The target is a DUF397 domain-containing protein from Streptomyces.

Target sequence: MNKKVDLTNAAWAKSELSNGSDNCLEVAFVDGVVALRDSVDVGDPAAQVLIVSRKDYELFTASVRAGQADLLP

Starting minibinder: DGDDGELMDAETRRYLRLLKKVAKDLLLNLGSARVRRRMRRAVNKAKTLNQLERVFERGARRDEGAMRAFGRILLRVVRQYKAEKRAAAQ

Every binding outcome here was computed from predicted structures, and nothing was measured.

The first variant combined E11H and D25E in the binder's first helix. Glu11 had only grazed the target's Met1 and Gln48, while Asp25 hydrogen-bonded to target Ser18 and lay against Leu25. The pair was predicted to bind more weakly than the start. It had no reliable docked structure, and neither substitution could be singled out.

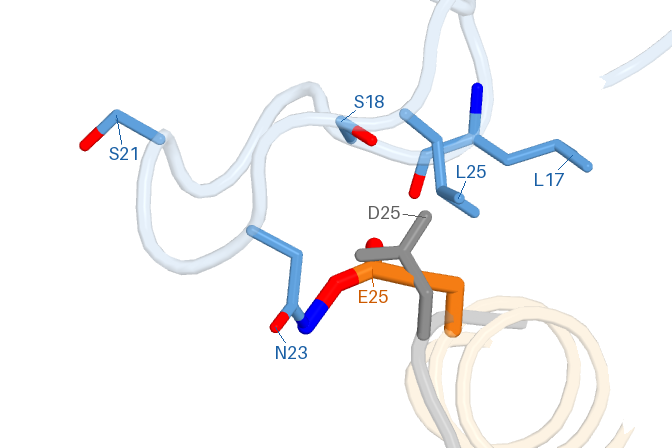
D25E, with the old side chain in gray, the new one in orange, and target residues including Ser18 and Leu25 in blue. Only one of the repeated predictions is pictured each time, with dashes for its possible hydrogen bonds; a bond that most other predictions lack is treated as absent in the text.

L26D in helix 1 came with Y81F in helix 4. Leu26 had rested on the target's Leu17 and Phe60, whereas Tyr81 had no consistent partner. Predicted binding was far worse, and the binder's placement became uncertain. A carboxylate against two hydrophobic side chains is the likelier culprit, though Y81F may have contributed.

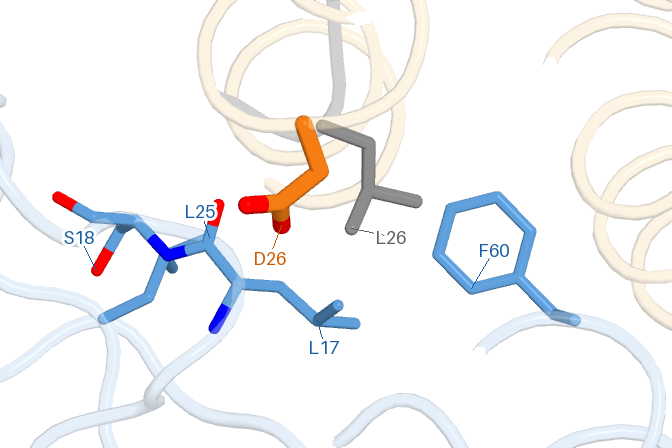
L26D laid onto the earlier design's pose, near target Leu17 and Phe60.

R14L and K21S removed two positive charges from helix 1. Arg14 had hydrogen-bonded to the backbone of target Ala46, and Lys21 had touched target Asn23 and formed a salt bridge with Asp38. This variant was predicted to bind much more weakly. No dependable complex emerged, and losing either residue's polar contact could have mattered.

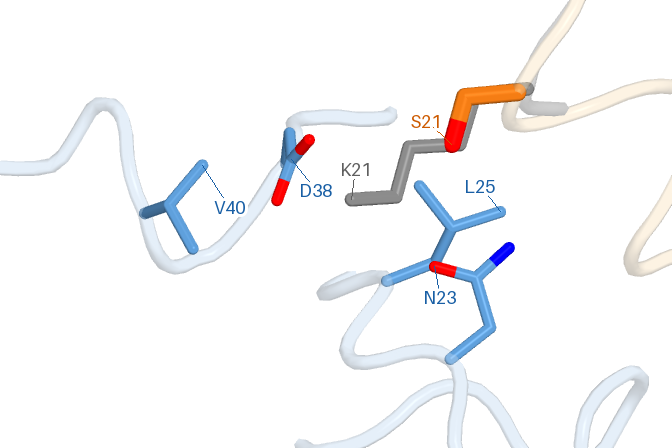
K21S overlaid on the earlier pose, with target Asn23 and Asp38.

L30Q changed a binder loop residue that leaned on target Val64. It was predicted to bind worse. The glutamine's position was unresolved, but a polar amide probably suited the valine less well than leucine did.

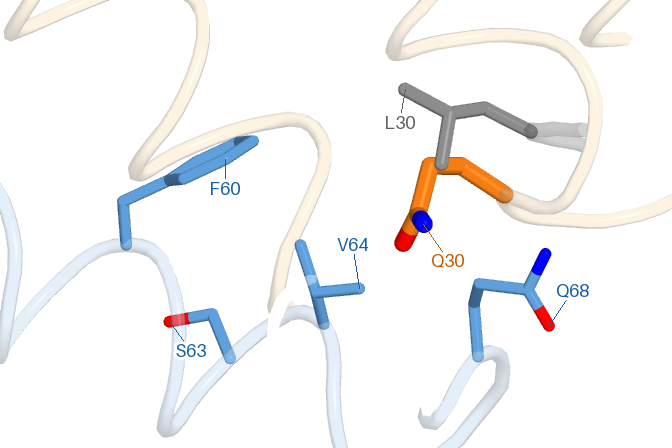
L30Q beside target Phe60, Ser63, Val64 and Gln68.

In helix 4, E84A shortened a glutamate that just brushed the target's Met1 and Asn2. Predicted binding weakened, with no clear bound arrangement. Such faint contacts did not explain the loss.

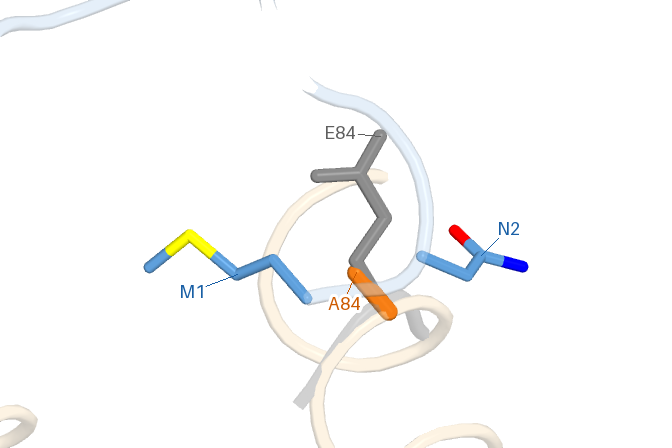
E84A with target Met1 and Asn2.

L18R replaced a helix 1 leucine nestled among the target's Arg37, Gln48, Val49 and Leu50. The variant was predicted to bind far worse and could not be placed reliably. Arginine presumably brought a poorly solvated charge into a snug site, close to the target's own Arg37.

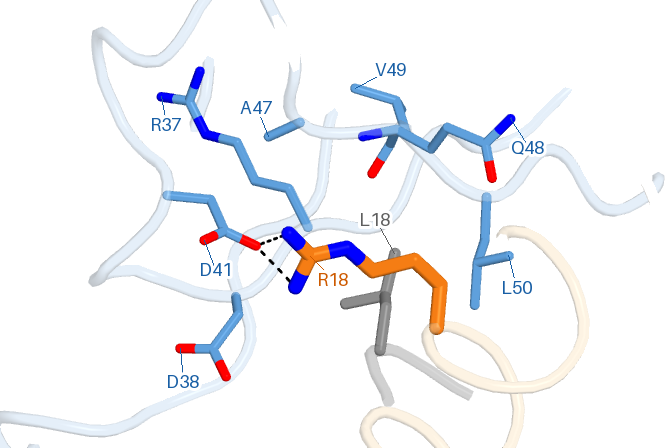
L18R among target Arg37, Gln48, Val49 and Leu50.

L18Y put an aromatic ring in place of the same leucine, facing the same target residues. Much weaker binding was predicted, again without a trustworthy complex. Since tyrosine is uncharged, the two results together suggested a site that rejects extra size or polarity.

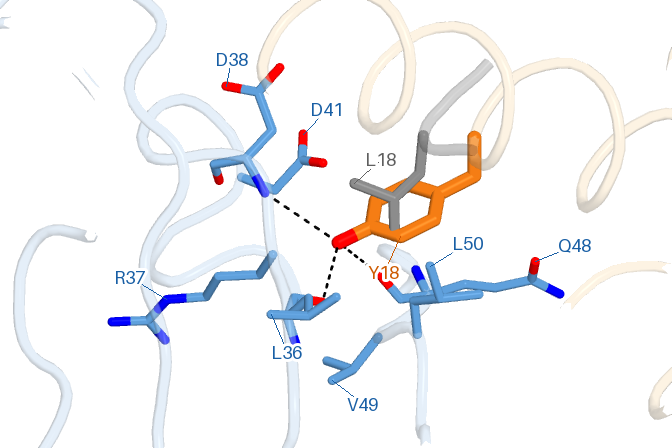
L18Y with target Leu36, Arg37, Gln48 and Leu50.

Next door, L19A trimmed a leucine that contacted target Leu50. This variant was predicted to bind more tightly and became the best design so far. Ala19 hardly reached Leu50, so added contact did not account for the gain. The smaller residue may have let the helix settle more comfortably.

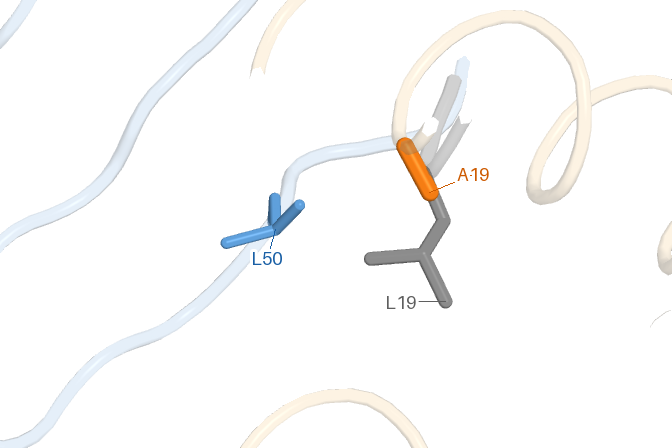
L19A next to target Leu50.

With L19A carried forward, I73M and V77A altered helix 4. Ile73 had sat against the target's Asp56 and Phe60, and Val77 against its Leu50 and Val52. The pair was predicted to bind better, and both were kept. Met73 spanned target Val52, Asp56, Tyr57 and Phe60, while Ala77 retained only Leu50. Elsewhere, binder Tyr15 reached target Leu50, Ala66 met target Ser63, and Lys21 traded its salt bridge for a hydrogen bond to the backbone of target Asn23. Flexible methionine may have filled space that alanine freed, but neither was tested alone.

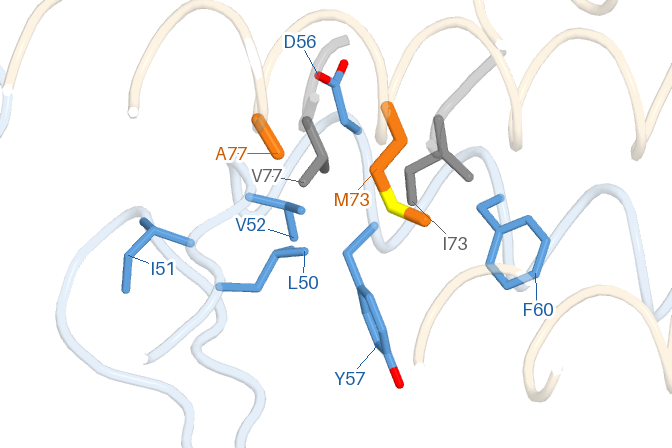
I73M and V77A facing target Leu50, Val52, Asp56, Tyr57 and Phe60.

D25H and L28K followed in helix 1, where Asp25 lay on the target's Ser18 and Leu25, and Leu28 skimmed its Asn19. Predicted binding was about level with the best design so far, so neither was retained. His25 kept the Leu25 contact, Lys28 stayed peripheral, and binder Lys21 regained its salt bridge. An acid at position 25 appeared dispensable in this setting.

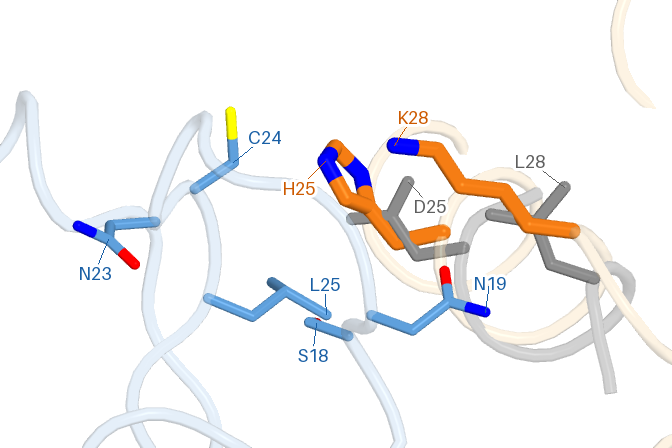
D25H and L28K near target Ser18, Asn19 and Leu25.

R14L was then paired with Y81Q. In the best design so far, Arg14 touched target Ala46 and Tyr81 made glancing contact with target Gln48. The variant was predicted to bind far more weakly, with no settled geometry. A second large loss involving R14L cast suspicion on it, although each had included another substitution.

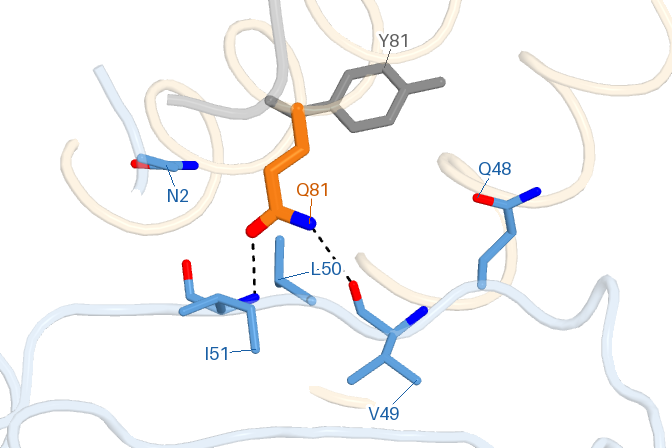
Y81Q with target Asn2, Gln48 and Leu50.

K21I and L28N both fell in helix 1. Lys21 had hydrogen-bonded to the target's Asn23 backbone and touched its Leu25 and Asp38, while Leu28 scarcely met target Asn19. Predicted binding hardly moved, and the pair was set aside. Ile21 contacted only Asp38, Asn28 remained marginal, and binder Val22 picked up target Leu36. The lysine seemed replaceable here, hinting that R14L had mattered more than K21S earlier.

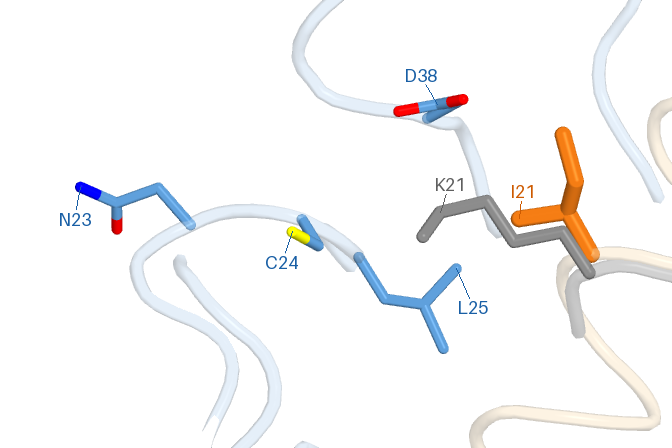
K21I beside target Asn23, Leu25 and Asp38.

A69P changed a helix 4 alanine lying against the target's Leu59 and Phe60. It was predicted to bind about as well and was not adopted. Pro69 kept only Phe60, amid small contact gains and losses elsewhere. Proline often disrupts helices, but may have been tolerated because it sat near this one's beginning.

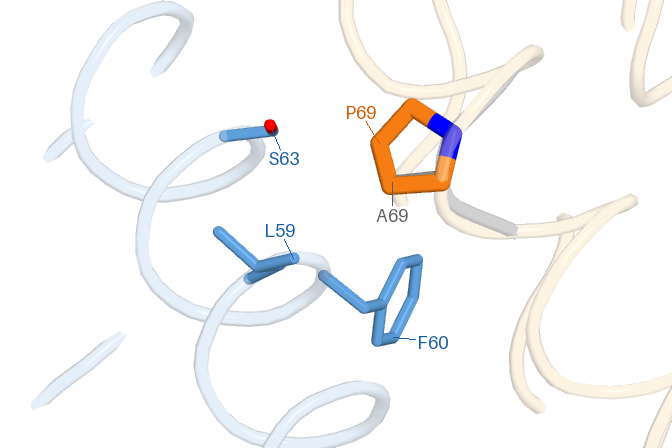
A69P with target Leu59, Phe60 and Ser63.

N29L in helix 1 was combined with F70M in helix 4. Asn29 had touched target Leu17 and hydrogen-bonded to its backbone, and Phe70 had rested on target Phe60. Tighter binding was predicted, making this the best design so far. Leu29 gave up the hydrogen bond but bridged the target's Leu17, Phe60 and Val64, while Met70 stayed on Phe60. Binder Val22, Leu26 and Leu30 lost some contact. Broader hydrophobic coverage by Leu29 is a plausible explanation, though its effect could not be separated from that of F70M.

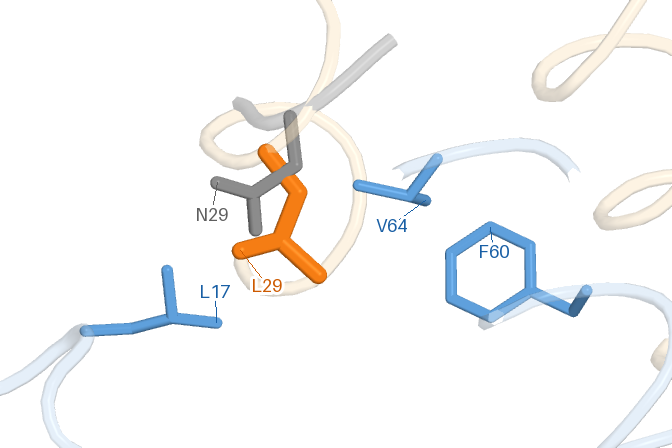
N29L among target Leu17, Phe60 and Val64.

On that background, R14E and L26Y changed the helix 1 residues touching target Ala46 and Phe60, respectively. The result was predicted to bind far worse, and no convincing complex formed. Charge reversal at position 14, a bulky polar ring at position 26, or both could have been responsible.

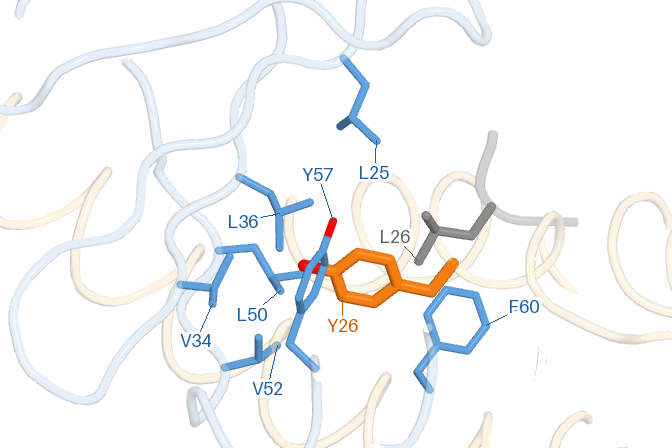
L26Y superimposed on the earlier pose, with target Leu25, Leu36, Val52 and Phe60.

E11D shortened a helix 1 residue at the fringe of target Gln48, and L74K replaced a helix 4 leucine resting on target Leu50. Predicted binding was much weaker, leaving the new contacts uncertain. A charged lysine at a hydrophobic contact seemed a likelier cause than the conservative acid swap.

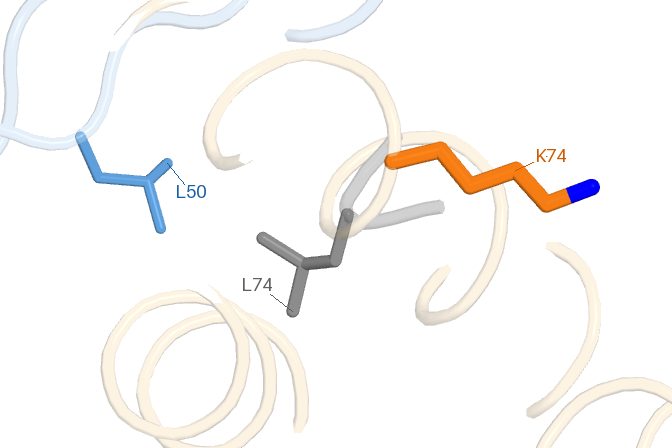
L74K laid onto the earlier pose, beside target Leu50.

G65N added a side chain to a binder loop glycine that lightly touched target Ser63. Predicted binding was essentially unchanged, so glycine stayed. Asn65 did no more than graze Ser63, and small shifts elsewhere, including a gain between binder Ala69 and target Leu59, brought no clear benefit.

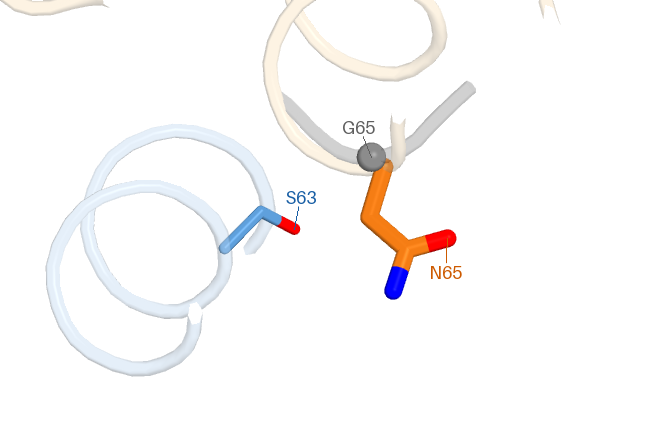
G65N near target Ser63.

G65S put a smaller polar residue in place of that glycine, beside the same target serine. It too was predicted to bind about equally well and was not kept. Ser65 remained at the edge of contact, suggesting that this position contributed little directly.

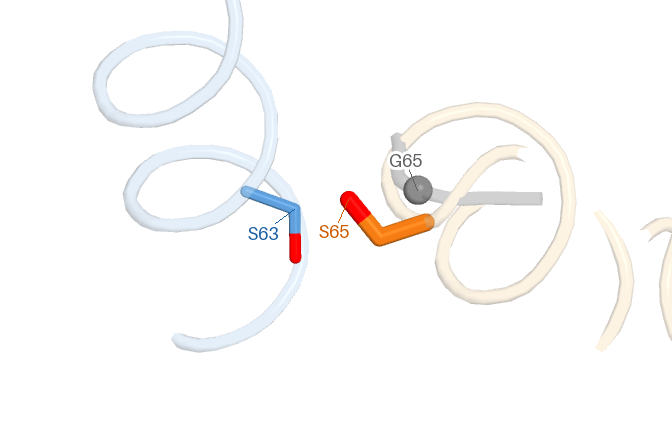
G65S near target Ser63.

The best design overall carried L19A, N29L, F70M, I73M and V77A, and was predicted to bind far more tightly than the start.

Final sequence: DGDDGELMDAETRRYLRLAKKVAKDLLLLLGSARVRRRMRRAVNKAKTLNQLERVFERGARRDEGAMRAMGRMLLRAVRQYKAEKRAAAQ

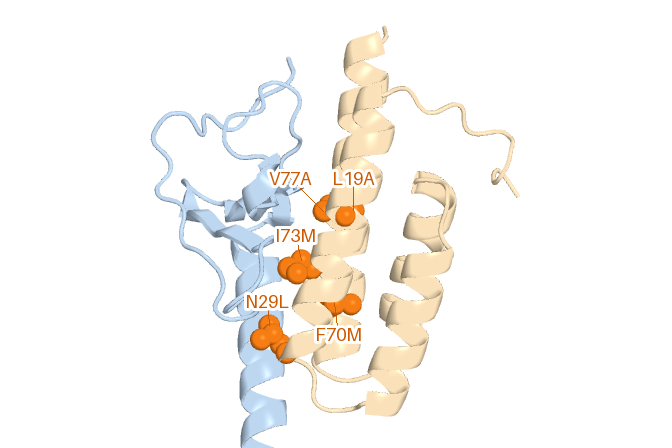
The final complex, with the target in pale blue, the binder in pale orange, and side chains that differ from the start as orange spheres.

The predictions favored a binder whose first and fourth helices covered the target's hydrophobic surface around Leu50 and Phe60 with well-sized nonpolar side chains. On the binder, that meant leucine at 18, 26, 29 and 74, methionine at 70 and 73, and small alanines at 19 and 77, although only positions 18 and 19 among these were tested singly. At the polar rim, the best design kept Arg14 against target Ala46 and the never-varied salt bridge from Arg76 to target Asp56. Binder positions 21, 25, 28, 65 and 69 accepted some substitutions without a predicted gain. The predictions argued against arginine or tyrosine at 18, glutamine at 30 and alanine at 84. Less directly, from paired substitutions, they also disfavored losing Arg14, placing a charge at 26 or 74, and putting tyrosine at 26.